The exposed edge of a β-strand poses a chemical problem: its backbone needs hydrogen-bond partners, while the side chains around it mix charge with greasy surface. The target here, a DUF5615 domain-containing protein from Planctomycetota, offers such an edge, flanked by helices.

Target sequence: MTPEFYLVLRNTNVDDMLADVVYEAGFDDSSLVVRGGHAAIWVTDRSGELTELIREALAQASDGGLDVLHVEILRDVFAKAQ

Starting minibinder, 65 residues: GEVTVTYKGLTVTGELPEDYENLEGDDYLAYLLKIPNEIGFYIYVKKSDNLTAEELVEEFAEVFA

The two are predicted to dock like this:
């Protein structure tokens, strides 16, 4: 399955510098968007178990020097992860 | 209100944040779910599902346990 979730970042502007950092961290398969006044990584194209994918994404962000405030996810994605 | 559940050794606290902007629109509620020493999760739930905070917290704990 390919669950969707957001990593919401401390950054408040989506600019070329942030996009480069996000890309270099390993998110070339994701979109960088604005969500609630923050930059966010919208993960949509990764296959696997929901909890593994979230943990991997959080580790990638941290290793890339990104400061993730929280994860956002629809309950529907969650219910399917049984 | 605040709900805390322990399920399969995992303790999860859930609440609807007072000031959190619901980015999915009027059909959804946003719940903040926390596990100790971990990042928080905002979970968006359709109002039409009539899910209680307690039910959501149990469901979350089952997935992450």
């Amino acid at each position: 399955m390919t669950p969707e979730f957001y990593l919401v970042l401390r950054n408040t502007n989506v600019d070329d510098m942030l996009a480069d950092v996000v890309y270099e961290a390993g998110f070339d398969d994701s979109s960088l968007v604005v969500r609630g006044g923050h930059a966010a990584i919208w993960v949509t194209d990764r296959s696997g178990e929901l909890t593994e994918l979230i943990r991997e994404a959080l580790a990638q962000a941290s290793d890339g020097g990104l400061d993730v405030l929280h994860v956002e996810i629809l309950r529907d994605v969650f219910a399917k992860a049984q | 209100g605040e709900v805390t559940v322990t399920y399969k050794g995992l303790t999860v606290t859930g609440e609807l944040p007072e000031d959190y902007e619901n980015l999915e629109g009027d059909d959804y509620l946003a719940y903040l779910l926390k596990i100790p020493n971990e990042i928080g999760f905002y979970i968006y739930v359709k109002k039409s599902d009539n899910l209680t905070a307690e039910e959501l917290v149990e469901e979350f704990a089952e997935v992450f346990a």

All structures and effects on binding described here are inferred by computation, and none is measured.

At the start, binder residues 40 to 44 pair with the backbone of target V71, I73 and R75, and a binder helix covers target F78. Each mutant is compared with the parent, the best design so far, and its mutations carry forward only if it ranks better.

What happens with L to E at position 51? The mutant ranks worse. In a binder loop, L51 rests against target R75. Glutamate keeps that contact and adds a salt bridge, but binder D49 loses its own bridge to R75, so the new charge may merely displace an existing partner.

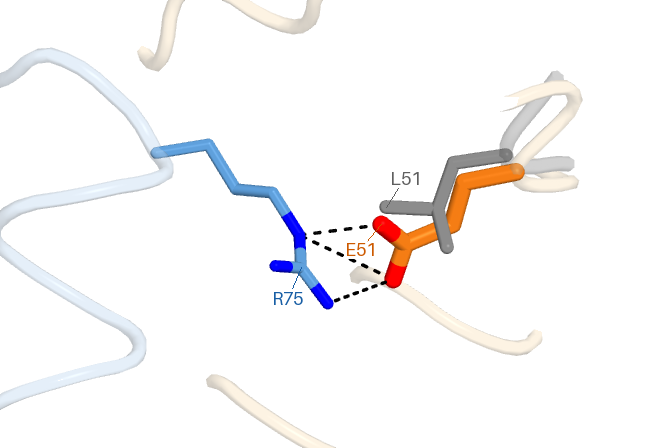
L to E at position 51 beside target R75, with the old side chain gray, the new one orange and the target blue. The close-ups each come from a single predicted structure, whose polar contacts are dashed; a bond that most other predictions lack is treated as absent in the text.

How does the helix respond to E to Q at positions 59 and 62, plus V to S at position 63? Predicted binding is about the same. Binder Q59 trades a salt bridge to target R75 for a hydrogen bond and touches target F78, while position 62 loses a marginal contact. Binder S63 stays on F78 and hydrogen-bonds to target Q82. Gains and losses may cancel.

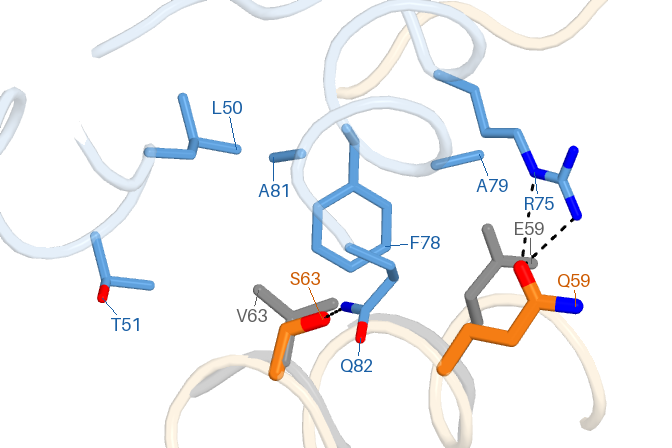
V to S at position 63 and E to Q at position 59, near target R75, F78 and Q82.

What about K to R at position 46 with E to R at position 62? This mutant ranks better and becomes the parent. The contacts do not explain why: binder position 46 still forms a salt bridge with target D76, and position 62 still only grazes target Q82.

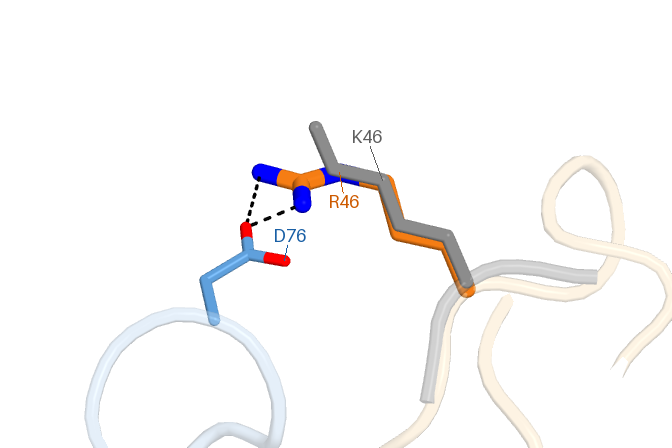
K to R at position 46, with target D76.

What comes of L to P at position 23, I to V at position 43 and D to E at position 49? The modelled interface improves, and all three carry forward. Binder P23 meets target R35, where leucine had no stable contact, and positions 43 and 49 keep their partners. Binder E24 gains a salt bridge to R35 and contact with target L74, while binder Y20 hydrogen-bonds to target E72. Proline may steady this loop, though its effect is not isolated.

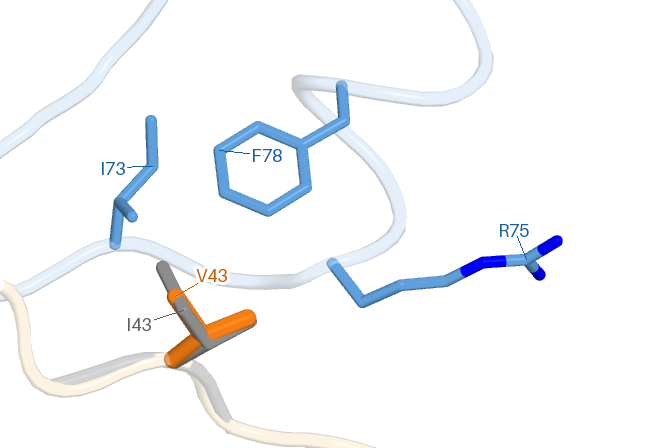
I to V at position 43, with target I73, R75 and F78.

How do E to F at position 24 and L to D at position 51 fare? Predicted affinity is far lower. Binder F24 lies against target R35 and L74 but cannot form glutamate's salt bridge. Binder D51 swaps leucine's packing on target R75 for a salt bridge. Either loss could matter, and new helix contacts with target A79 and A81 apparently fail to compensate.

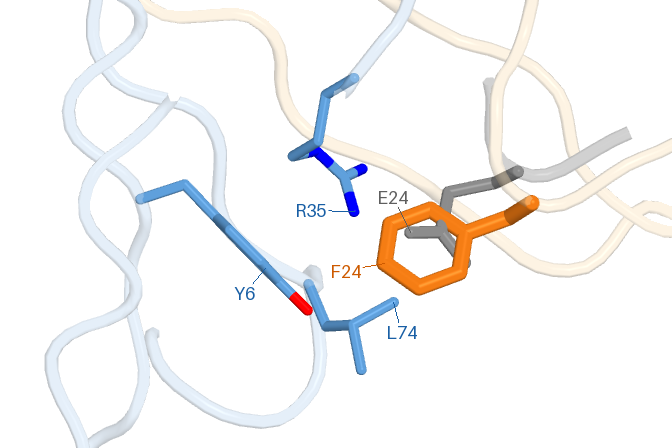
E to F at position 24, with target Y6, R35 and L74.

What follows from Y to A at position 42 and F to I at position 60? The modelled interface deteriorates. Binder A42 preserves the strand pairing and contact with target E72, but no longer reaches target H70. Binder I60 still touches target F78. Both mutations remove an aromatic ring, plausibly leaving less surface covered.

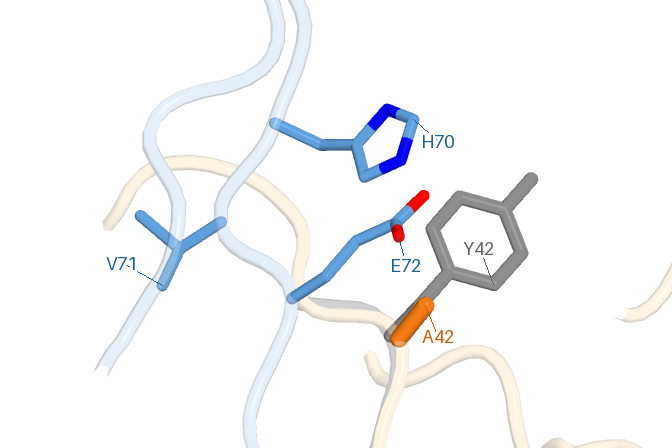
Y to A at position 42, with target H70, V71 and E72.

What does Y to F at position 44 do alone? It is predicted to be advantageous and joins the parent. This binder strand residue loses its hydrogen bond to target E72, yet keeps its backbone pairing and its ring against target E72 and L74. The hydroxyl's bond may not repay the cost of shedding water.

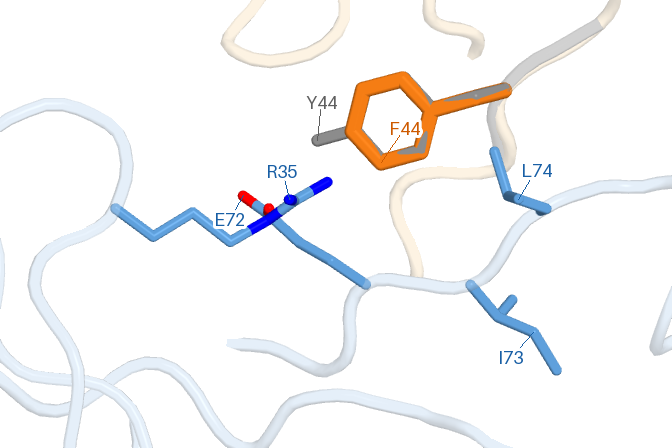
Y to F at position 44, with target R35, E72, I73 and L74.

And R to K at position 46 with E to D at position 49? The pair is predicted to be tolerated, leaving the parent in place. Either base at binder position 46 only brushes target D76 here. Either acid at position 49 bridges to target R75 while sitting near the like charge of D76.

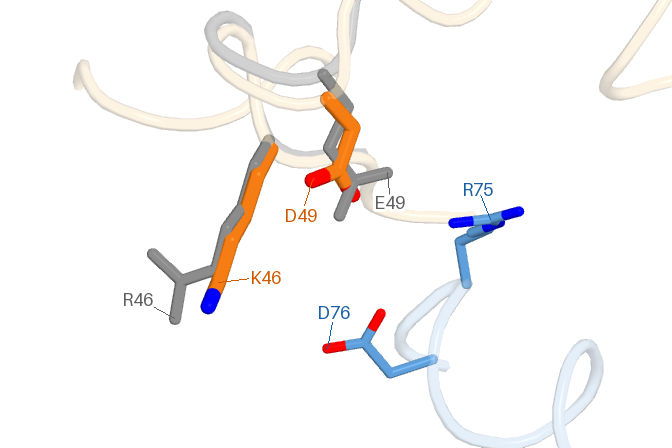
E to D at position 49 and R to K at position 46, with target R75 and D76.

What is the effect of Y to I at position 42, F to L at position 44 and V to A at position 63? Predicted binding is weaker. Binder I42 touches target H70 and E72, and A63 keeps valine's partners, but L44 loses E72. Binder Y28 and F64 also lose target L74 and F78, respectively. Three smaller side chains may loosen the packing even with the backbone pairing intact.

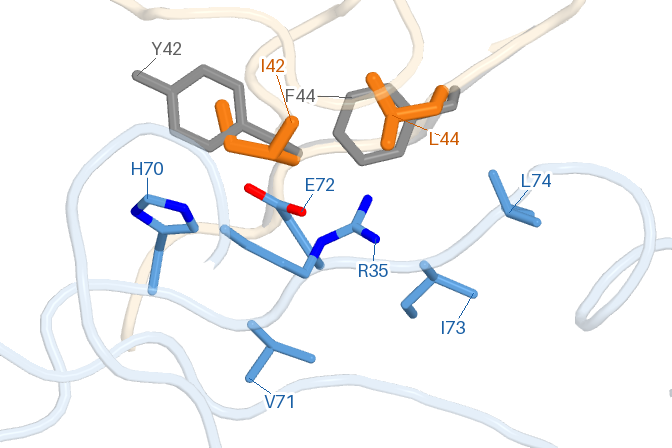
F to L at position 44 and Y to I at position 42, with target H70, E72 and L74.

Where do E to D at position 24, E to S at position 38 and R to L at position 62 leave the design? It ranks far worse. The shorter binder D24 retains the salt bridge to target R35 but loses target L74. Binder positions 38 and 62 give up faint contacts with target R55 and Q82. Reach at position 24 may matter, although these modest changes hardly explain so large a drop.

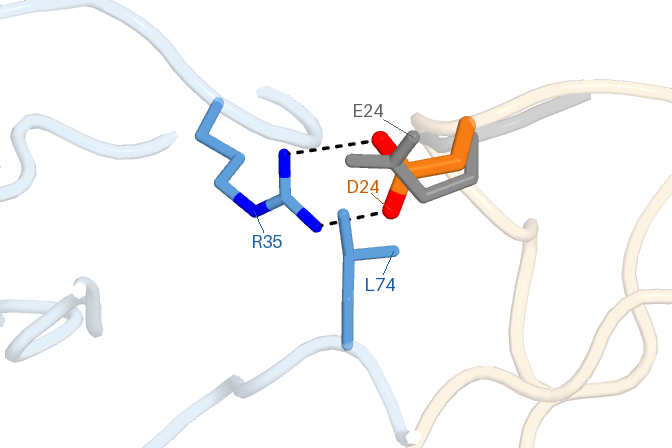
E to D at position 24, with target R35 and L74.

What if P to T at position 23 accompanies Y to T at position 42? Predicted affinity is lower. Binder T23 adds hydrogen bonds to target R35 and E72, while T42 loses target H70 and keeps only its backbone bonds. The new polar contacts seem not to offset losing the tyrosine ring, proline's rigidity, or both.

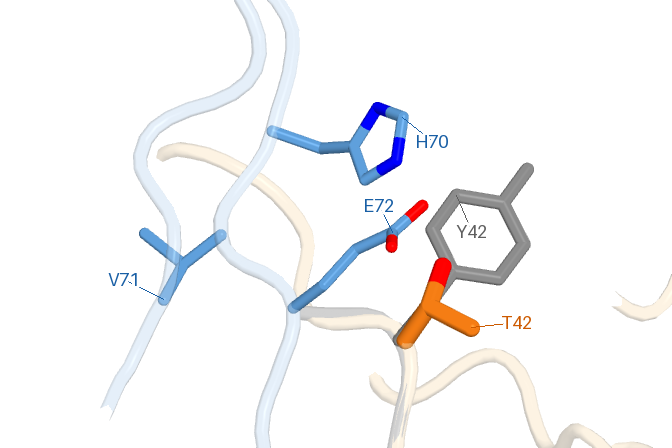
Y to T at position 42, with target H70, V71 and E72.

How does E to D at position 49 behave by itself? The ranking is essentially unchanged, so the parent keeps E49. Both acids pair with target R75 and lie near target D76, suggesting that their difference in length matters little here.

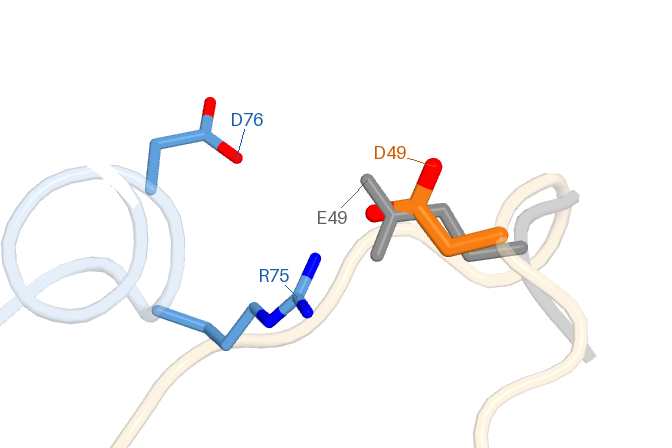
E to D at position 49, with target R75 and D76.

What results from E to Y at position 24, I to N at position 39 and V to I at position 43? The combination is predicted to be damaging. Binder Y24 replaces the salt bridge to target R35 with a hydrogen bond and packing. Binder N39 hydrogen-bonds to the backbone of target V68 but gives up isoleucine's packing on V68, L69 and H70. These losses may outweigh the contact that binder I43 adds with target I73.

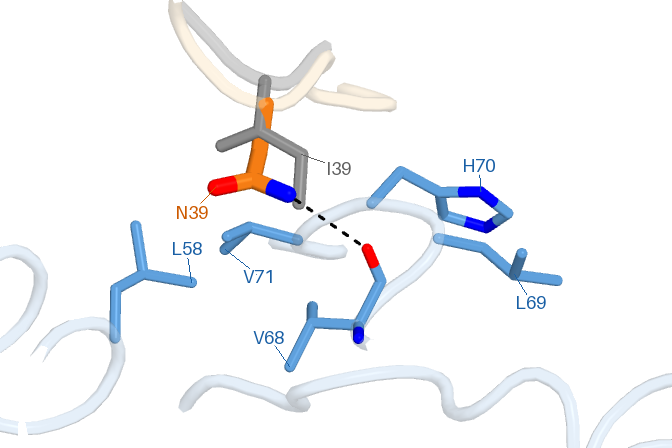
I to N at position 39, with target L58, V68, L69 and H70.

What about E to R at position 38, F to A at position 44 and F to N at position 60? This mutant ranks far worse. It cannot be placed reliably on the target, so its contacts are unknown. In the parent, F44 covers target E72 and L74, F60 covers target F78, and E38 skims target R55. Removing two rings and putting a positive charge near R55 could all contribute.

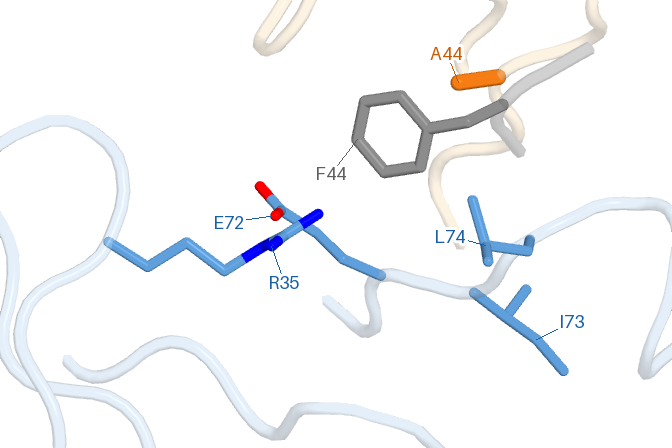
F to A at position 44, with the mutant overlaid on the parent's pose beside target R35, E72, I73 and L74.

How does the design take P to D at position 17, G to P at position 40, E to D at position 49 and F to W at position 64? Predicted binding is stronger, and all four enter the parent. Binder W64 keeps target T51 and I54 and exchanges F78 for R55. Binder P40 retains a backbone hydrogen bond with target V71, D49 keeps its salt bridge, and position 17 stays off the interface. Binder Y20 and Y42 gain contacts along the target strand, while I39 loses most of its packing. A broader ring or a stiffer approach to the binder strand might help, but neither is tested alone.

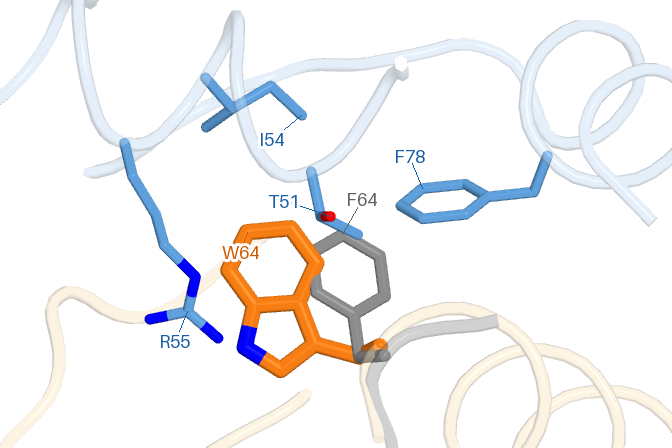
F to W at position 64, with target T51, I54, R55 and F78.

What do Y to M at position 28, F to N at position 44 and E to D at position 59 bring? The modelled interface deteriorates. Binder M28 scarcely reaches target L74, where tyrosine rested, and both positions 59 and 49 lose their salt bridges to target R75. Binder N44 keeps phenylalanine's partners and adds a hydrogen bond to target E72, apparently too little compensation.

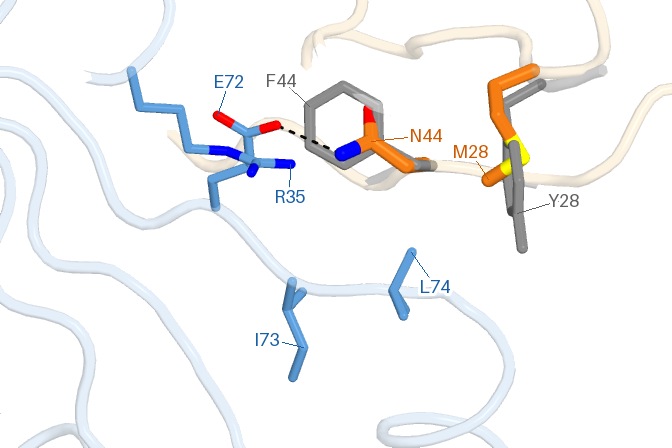
F to N at position 44 and Y to M at position 28, with target R35, E72, I73 and L74.

What happens with P to R at position 23, Y to W at position 42 and W to E at position 64? Predicted binding is far weaker. Binder R23 gains a salt bridge to target E72 but brings its positive charge close to target R35. Binder W42 keeps target H70 and loses E72, while binder E64 hydrogen-bonds to target T51 and leaves I54 and R55. Repulsion and lost nonpolar contact are both plausible causes.

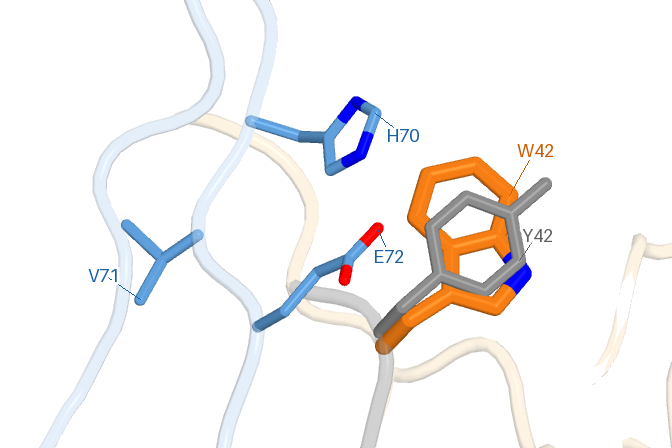
Y to W at position 42, with target H70, V71 and E72.

The best design overall ranks far better than the start and has a confidently predicted interface. It differs by D17, P23, P40, V43, F44, R46, R62 and W64.

Its sequence: GEVTVTYKGLTVTGELDEDYENPEGDDYLAYLLKIPNEIPFYVFVRKSDNLTAEELVEEFARVWA

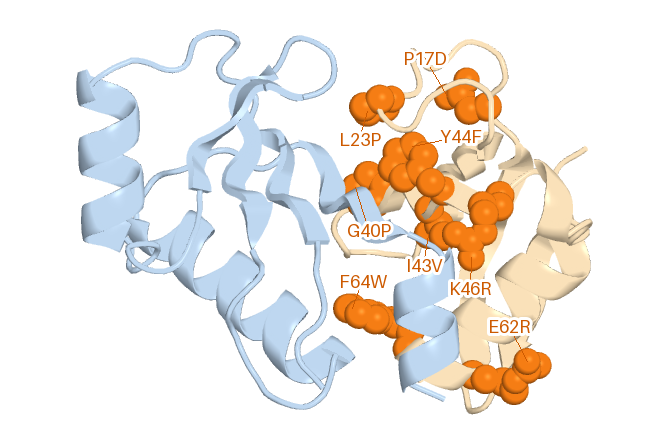
The whole final complex, with the target pale blue, the binder pale orange and side chains that differ from the start as orange spheres.

For this target, the predictions favor a binder strand paired with target V71, I73 and R75 and carrying aromatic side chains: F41 against target I54 and V71, Y42 over target H70, and F44 over target E72 and L74. The preference for phenylalanine over tyrosine at position 44 is the only gain traced to a single mutation. Around the strand, the favored design places binder Y28 on target L74, binder F60 on target F78, and a large ring at position 64 on target T51 and I54.

At the rim, the predictions favor glutamate at binder position 24, beside P23, to reach both target R35 and L74. Target R75 is served by either acid at binder position 49, leucine at 51 and a long polar side chain at 59. They disfavor an extra acid at position 51, a positive charge beside target R35, and small or polar replacements for the interface rings, though most of this evidence comes from combined mutations. An added hydrogen bond or salt bridge is not expected to help reliably when it costs existing packing or displaces another charge pair.